# Side-chain swaps in a minibinder against bacterial nuclear protein SET

The binder covered a mixed surface on the bacterial nuclear protein SET: hydrophobic side chains on short strands, a small helix beside them, and loops offering acidic groups and exposed backbone. Its second helix lay across this patch, with the first and third helices touching the edges.

Target sequence: MNHESIEIKASSHGLGVFAKKIFVKNEQILHYAGAVISSGSAQEVDEADHCLQIGPNIFLGPSGEADDYLNHSCEPNSAVIINGQNATLIALRKIIPDEEIVNDYSLTVDEAGWTMRCTCDSSKCRGTIKSFRELPKDWQAHYKAMGIVPKFILENTPPRSIP

Starting binder: MSIEELIEELYRLIKEKQEIGYGHKFRMLVFLFRTLKQLEEKYRNKEGDEDIEEIIEALKKIKEKLEQ

This is the structural model for those sequences.
């Protein structure tokens, strides 16, 4: 429940989503409530805001709910789990009240050449947010080992070359 | 302004936004960037005047979003 367990309030980078209770590792924090929109047409551009990529040309659009305000961190405490056209946010570790809930945007972006400046201020900050496939290989391996890379991104991983 | 010039301008505007901000507002930029690339590809492969008019409409809407 967005207002019973989380809240939207001021963050160092605008608005953000904050915990109002303890979340334990793997606990579901919220469900993304936006309608499915497809890229490539004028009609869906009007509806574009706070989008989440869930497939090559498929996004969840704005919900008007807390999921619209989830910010990025290079040291995330949460991750998006995508099943079909449904997306949920889970805790990656214990999250305590008043802690900002953040995820690594690179885990849900598959768009070659896209970047964005990052000032998340983590000691592990990459400086730039990039598509998953354009992250350093050690970051990619780390996230794959945690089992939190969406299927639509894994399916686009370049095949291994066998001499 | 030609369609090519509009496309180039939109890539420039997206790049400017990418250098300024991050956070929850950035999620729209991924969608707009993907849509722009699709429209550019559709333009290169266009099959009629109706397709061109639809492409122009979508490009103008992307511009409006970027100028908000």
């Amino acid at each position: 429940m967005n207002h019973e367990s989380i809240e939207i309030k001021a963050s160092s980078h605008g608005l953000g989503v904050f915990a109002k209770k303890i979340f334990v590792k793997n606990e579901q924090i919220l469900h993304y409530a936006g309608a499915v929109i497809s890229s490539g047409s004028a009609q869906e551009v009007d509806e574009a805001d706070h989008c989440l990529q869930i497939g090559p040309n498929i996004f969840l659009g704005p919900s008007g709910e807390a999921d619209d305000y989830l910010n990025h961190s290079c040291e995330p405490n949460s991750a998006v789990i995508i099943n079909g056209q449904n997306a949920t946010l889970i805790a990656l570790r214990k999250i305590i009240p008043d802690e900002e809930i953040v995820n690594d945007y690179s885990l849900t972006v598959d768009e070659a050449g896209w970047t964005m400046r990052c000032t998340c201020d983590s000691s592990k900050c990459r400086g730039t947010i990039k598509s998953f496939r354009e992250l350093p290989k050690d970051w990619q391996a780390h996230y794959k080992a945690m089992g939190i890379v969406p299927k639509f991104i894994l399916e686009n991983t370049p095949p291994r070359s066998i001499p | 302004m030609s369609i090519e010039e509009l496309i180039e301008e939109l890539y420039r505007l997206i790049k400017e936004k990418q250098e300024i901000g991050y956070g929850h507002k950035f999620r729209m930029l991924v969608f707009l960037f993907r849509t722009l690339k699709q429209l550019e590809e559709k333009y290169r492969n266009k099959e009629g005047d109706e397709d061109i008019e639809e492409i122009i409409e979508a490009l103008k809407k992307i511009k409006e979003k970027l100028e908000q």

All structures and binding effects described here came from a computer model, and none was measured. Each mutant was built on the incumbent, meaning the best design up to that point, and compared with it.

## Leu32Phe/Ala58Thr

Predicted affinity increased with Leu32Phe in helix 2 and Ala58Thr in helix 3. Leu32 had only grazed the target's Val45, whereas the larger phenylalanine packed against it. Thr58 kept alanine's contact with target Ala42, reached Ser41 and hydrogen-bonded to the Ala42 backbone. Either swap could have supplied the gain, and both were carried into the new incumbent.

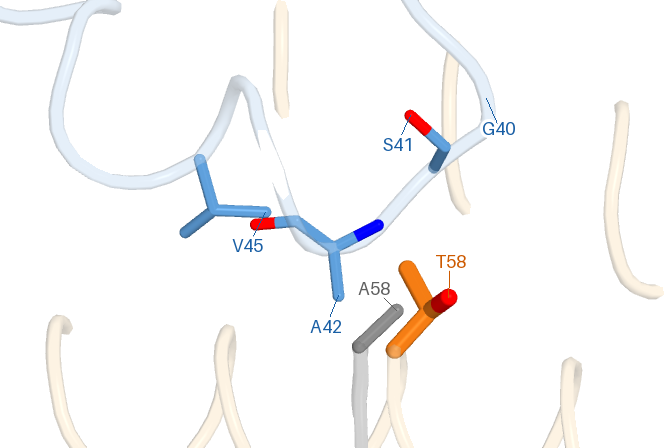
Ala58Thr near target Ser41, Ala42 and Val45, with the old side chain gray, the new one orange and target residues blue. Here and below, any dashes link polar atoms that lie close in one sampled model; only those that persist from model to model count as bonds in the text.

## His24Leu/Phe26Trp

His24Leu/Phe26Trp, at the start of helix 2, was expected to hurt. Leucine still touched target His50 and Tyr69, but histidine's hydrogen bonds were gone, including one to the backbone of target Leu15. Trp26 kept the contact with target Met116 and added Tyr105. Lost polar bonding or extra bulk could explain the drop, and the pair did not separate them.

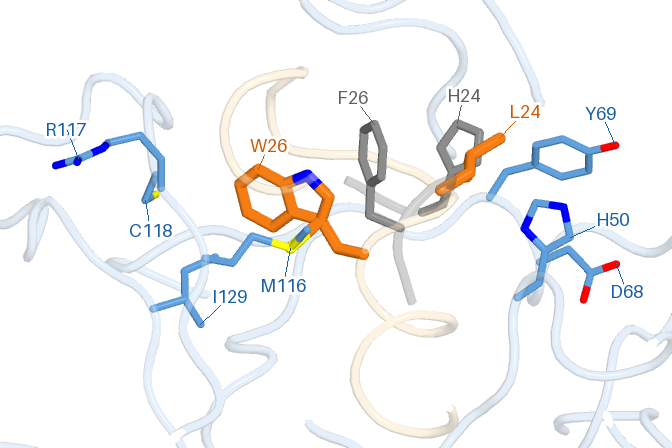
His24Leu/Phe26Trp with target His50, Tyr69 and Met116.

## Arg27Lys/Glu57Asp

With Arg27Lys in helix 2 and Glu57Asp in helix 3, predicted affinity was lower. Arginine's branched tip had hydrogen-bonded to the target backbone at His50, Cys51, Asp67 and Asp68. Lysine, with the same charge on a single amine, reached only the Asp67 and Asp68 backbone. The shorter Asp57 also fell away from target Ala42, so both swaps gave something up.

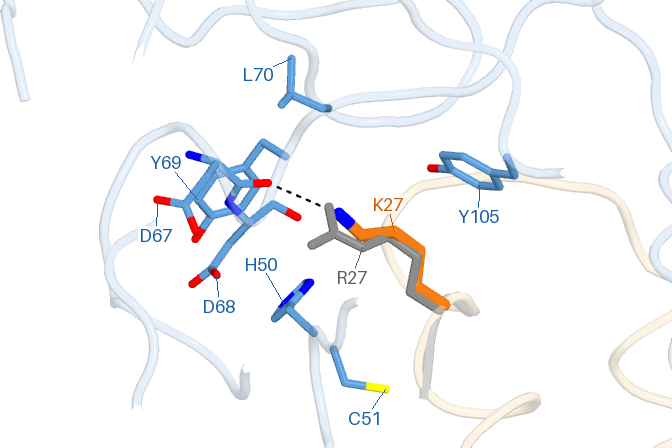
Arg27Lys among target His50, Cys51, Asp67 and Asp68.

## Arg27His

Arg27His alone decreased predicted affinity. Histidine packed against target Cys51 and Tyr105, but of arginine's backbone hydrogen bonds it retained only the one to Cys51. Together with the lysine mutant, this suggested that the site favored a long side chain able to donate hydrogen bonds in several directions.

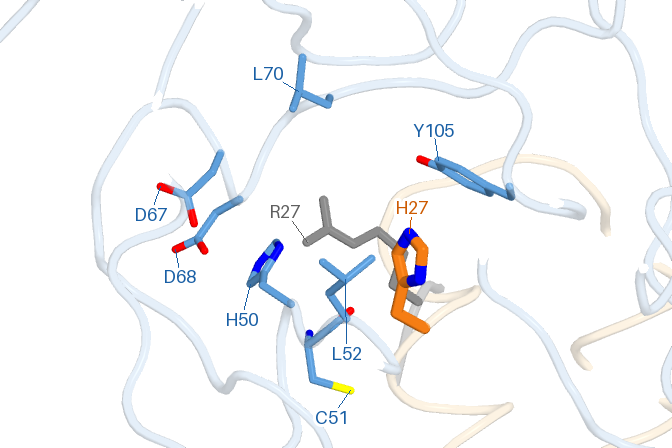
Arg27His beside target Cys51, Asp67 and Tyr105.

## Phe31Ile/Ile62Leu

Predicted affinity fell for Phe31Ile in helix 2 combined with Ile62Leu in helix 3. The phenyl ring had filled a broad pocket lined by target Ile37, Ser38, Ser39, Glu44, Val45, Ala48, Cys51 and Phe59. Isoleucine held on to Ile37, Cys51 and Phe59 but otherwise moved toward Gly40, Ser41 and Ala42, while Leu62 traded target Val45 for Ala42. The whole binder shifted, which may have cost Arg27 its bonds to target His50 and Cys51.

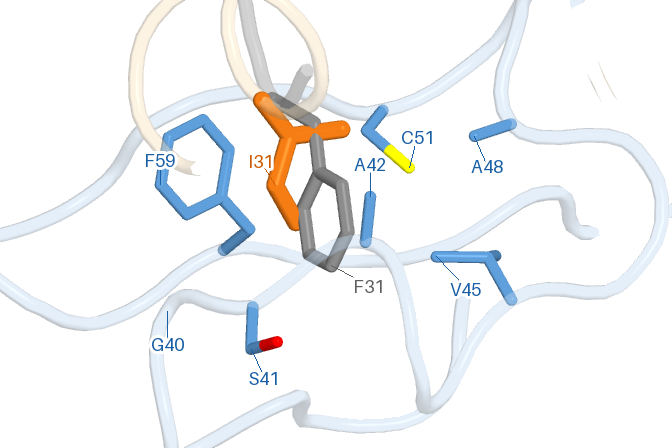
Phe31Ile with target Ala42, Val45, Cys51 and Phe59.

## Ile62Lys

Ile62Lys in helix 3 was expected to hurt badly. Lysine still touched target Val45 and even formed a salt bridge with Asp49, so the local contacts did not explain the drop. Farther away, the binder's Tyr22 lost packing against target His72, Cys118 and Cys120. Replacing a branched hydrophobic residue with a charged one may have disturbed how the helices sat.

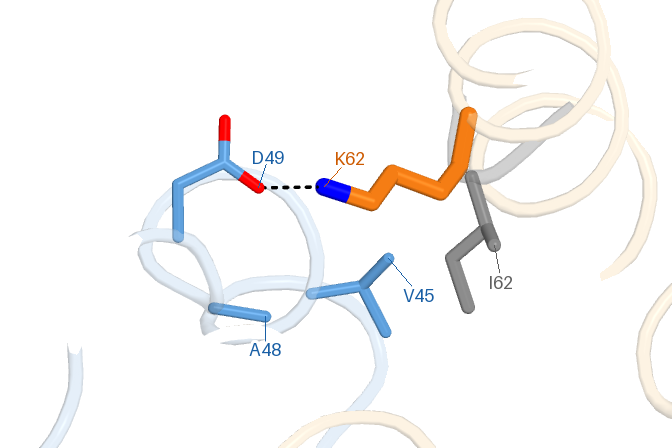
Ile62Lys near target Val45 and Asp49, with the old binder laid onto the new pose.

## Gly21Thr/Phe33Gly

Predicted affinity was far lower with Gly21Thr, in the loop after helix 1, and Phe33Gly, in helix 2. The model could no longer place the binder reliably. Gly21 had only brushed the target, while Phe33 had rested against target Glu111, Gly113 and Trp114. Glycine removes that packing and tends to destabilize a helix, and threonine could have strained the loop, so either might have been responsible.

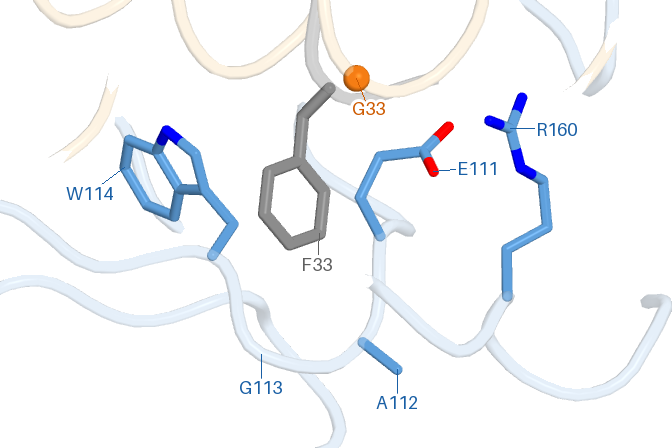
Phe33Gly beside target Glu111, Gly113 and Trp114.

## Arg34Ser

Arg34Ser in helix 2 left predicted affinity essentially unchanged. Arginine's salt bridge to target Glu111 disappeared, but serine hydrogen-bonded to target Ser39 and Asn57 and still touched Phe59 and Glu111. The exchange appeared roughly even, and the incumbent stayed.

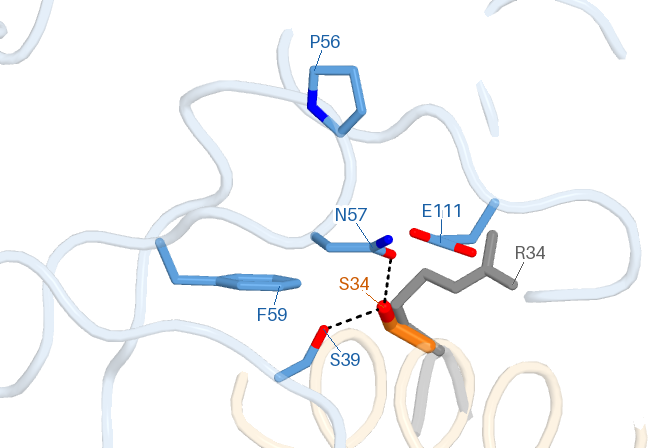
Arg34Ser among target Ser39, Asn57, Phe59 and Glu111.

## Val30Leu/Lys37Arg

Two conservative helix 2 swaps, Val30Leu/Lys37Arg, lowered predicted affinity. Leucine kept valine's contacts with target Phe59, Val109 and Trp114 and added Glu111. Arg37 preserved the Glu111 salt bridge and the bond to the target's Ala112 backbone, but lost lysine's packing against Glu111. These small differences gave no clear explanation, though the larger side chains may have crowded the site.

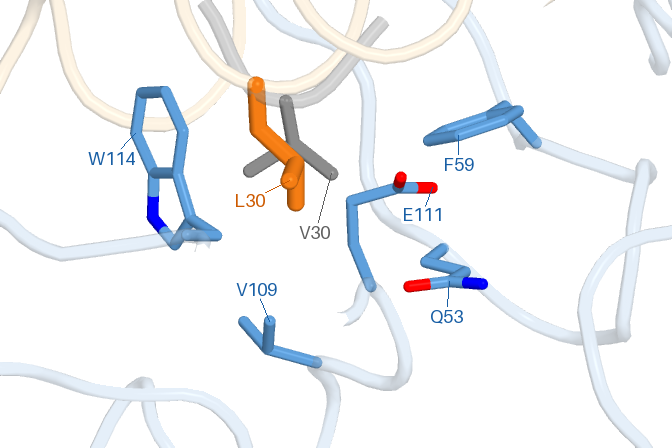
Val30Leu with target Phe59, Val109 and Trp114.

## Phe26Trp/Phe31Thr

A large decrease in predicted affinity followed Phe26Trp/Phe31Thr in helix 2. No dependable binding arrangement emerged. Threonine is small and polar, and probably could not fill the Phe31 pocket, but extra bulk beside target Met116 may also have contributed.

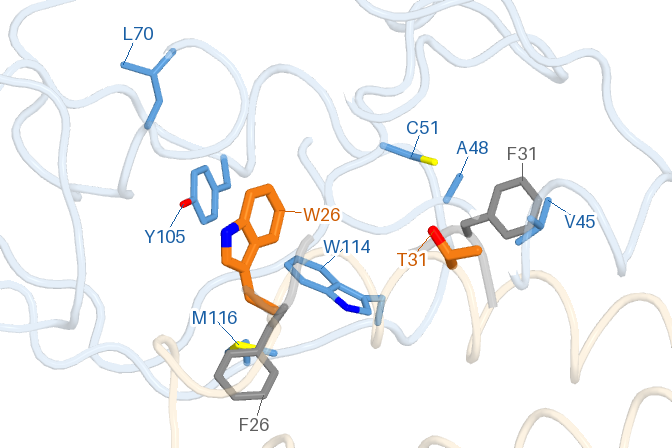
Phe31Thr and Phe26Trp with target Val45, Cys51, Tyr105 and Met116.

## Gln18Lys

For Gln18Lys in helix 1, predicted affinity was much lower. Lysine kept a hydrogen bond to the target's Thr115 backbone and gained packing against Trp114 and Met116. However, the main-chain bond to target Arg117 vanished, as did bonds made by the binder's Tyr22 and His24. A positive charge near Arg117 may have unsettled this end of the interface.

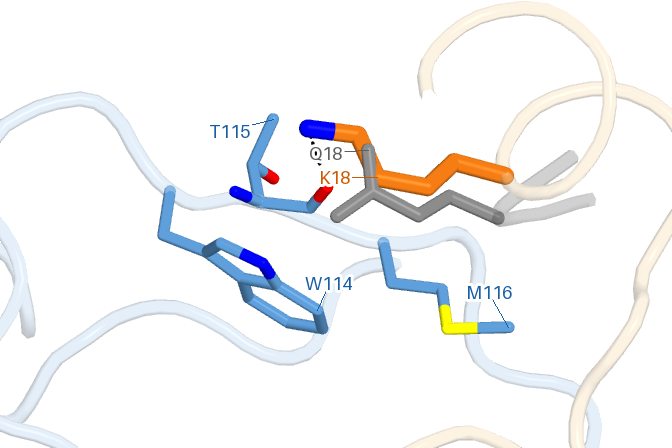
Gln18Lys beside target Trp114, Thr115 and Met116.

## Glu19Asp/Leu29Trp

Glu19Asp in helix 1 with Leu29Trp in helix 2 was expected to hurt substantially. Before and after, position 19 hardly reached target Arg117 and position 29 hardly reached Trp114. The binder's Gln18 and Tyr22 lost contacts, hinting at an indirect effect, perhaps from fitting tryptophan into the helical bundle or from aspartate's weaker helix preference.

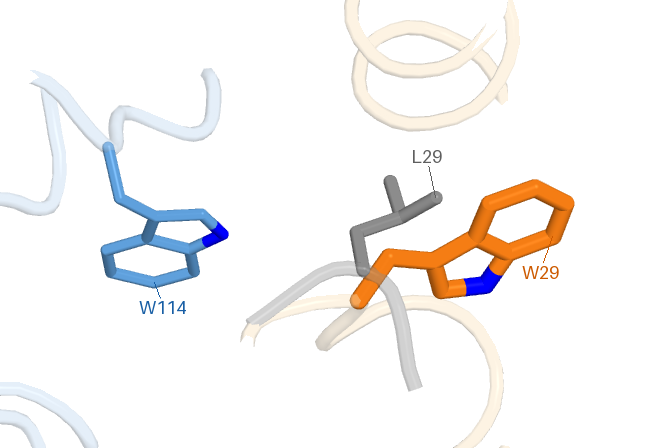
Leu29Trp near target Trp114.

## Phe31Leu

Predicted affinity decreased with Phe31Leu. Leucine reached target Ile37, Cys51 and Phe59 but lost Ser38, Ser39, Glu44, Val45 and Ala48, and the binder's Gln38 lost its hold on Gly40. This single swap suggested that the pocket needed the ring's breadth as well as its hydrophobicity, consistent with the isoleucine and threonine mutants.

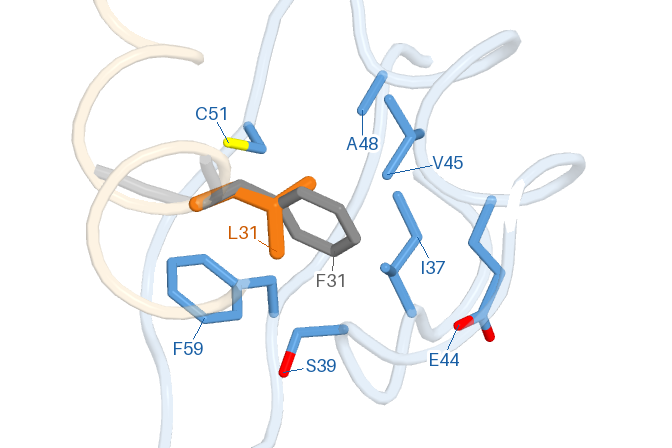
Phe31Leu among target Ile37, Val45, Ala48, Cys51 and Phe59.

## Phe26Ser/Arg34Ser

Phe26Ser/Arg34Ser in helix 2 was expected to help. Ser26 still touched target Met116, and its backbone now hydrogen-bonded to Trp114. Ser34 again exchanged the Glu111 salt bridge for bonds to target Ser39 and Asn57. Because Arg34Ser alone had been neutral, the gain pointed to Phe26Ser, at least alongside Ser34. A smaller side chain may have let the helix settle closer, which would also fit both Trp26 mutants. Both serines entered the incumbent.

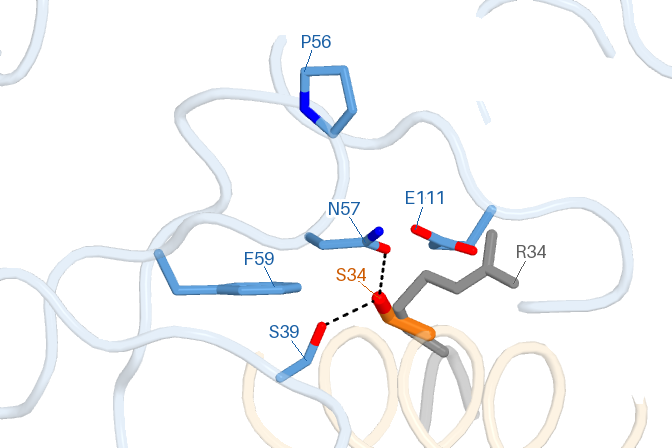
Arg34Ser, from the double mutant, with target Ser39, Asn57 and Glu111.

## Lys25Ile

Predicted affinity was higher with Lys25Ile in helix 2. Lysine had scarcely touched target His50, and isoleucine scarcely touched Asp49, so direct contact did not account for it. The binder's Tyr22 regained packing against target His13 and its bond to the His72 backbone, suggesting a subtle repositioning of the loop. Ile25 was kept.

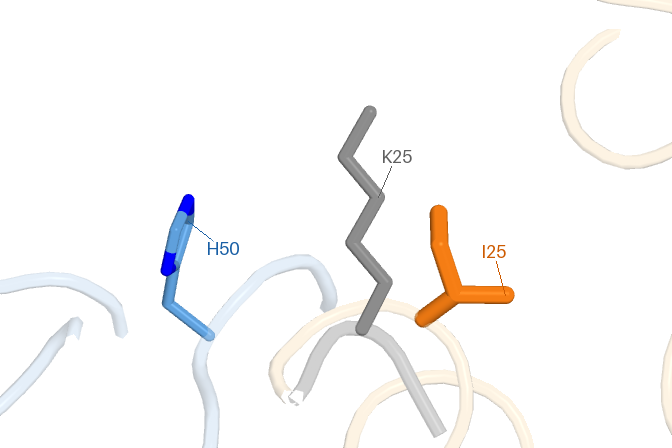
Lys25Ile near target His50.

## Ser34Ala

Ser34Ala made no real difference to predicted affinity. Alanine gave up the hydrogen bonds to target Ser39 and Asn57 while packing against Phe59 and Glu111. With arginine, serine and alanine all performing similarly, no particular polar contact seemed essential here. The incumbent retained serine.

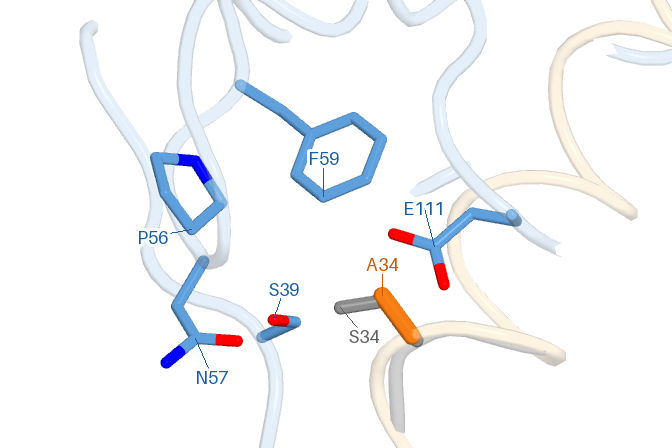
Ser34Ala with target Ser39, Asn57 and Phe59.

## The resulting design

The best design carried Lys25Ile/Phe26Ser/Leu32Phe/Arg34Ser/Ala58Thr. Its predicted affinity was far higher than that of the starting binder, and its interface was modelled with confidence.

Its sequence: MSIEELIEELYRLIKEKQEIGYGHISRMLVFFFSTLKQLEEKYRNKEGDEDIEEIIETLKKIKEKLEQ

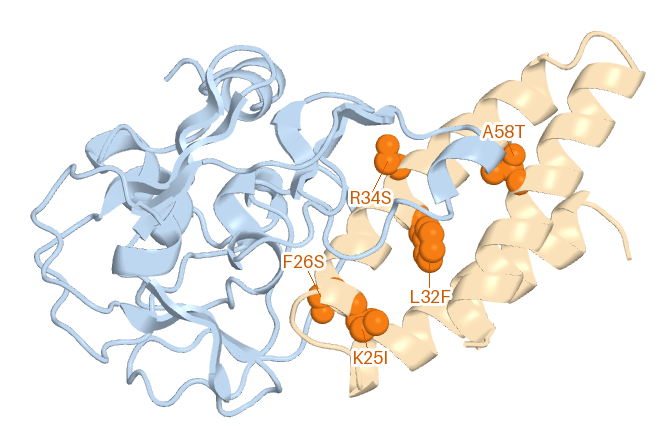
The whole final complex, with the target pale blue, the binder pale orange and side chains that differ from the start as orange spheres.

## What the target wants from a binder

The predictions favored a helix anchored by a broad aromatic ring at binder position 31, between target Ile37, Cys51 and Phe59, and by arginine at 27, bonding to the target backbone around His50, Cys51 and Asp67. At the edges, they favored neutral Gln18 beside target Thr115 and hydrophobic Ile62 against Val45. Small Ser26 suited the Trp114 and Met116 region, position 34 was tolerant, and Ile25 apparently helped indirectly.

Evidence from paired swaps was less certain, but it supported Phe32 and Thr58 against the target's small helix, polar His24, and keeping Val30, Phe33 and Lys37 by the Glu111 loop.

The swaps to avoid were smaller residues at 27 or 31, lysine at 18 or 62, and probably tryptophan at 26 or 29. A new salt bridge or extra packing did not reliably raise predicted affinity when contacts elsewhere were lost.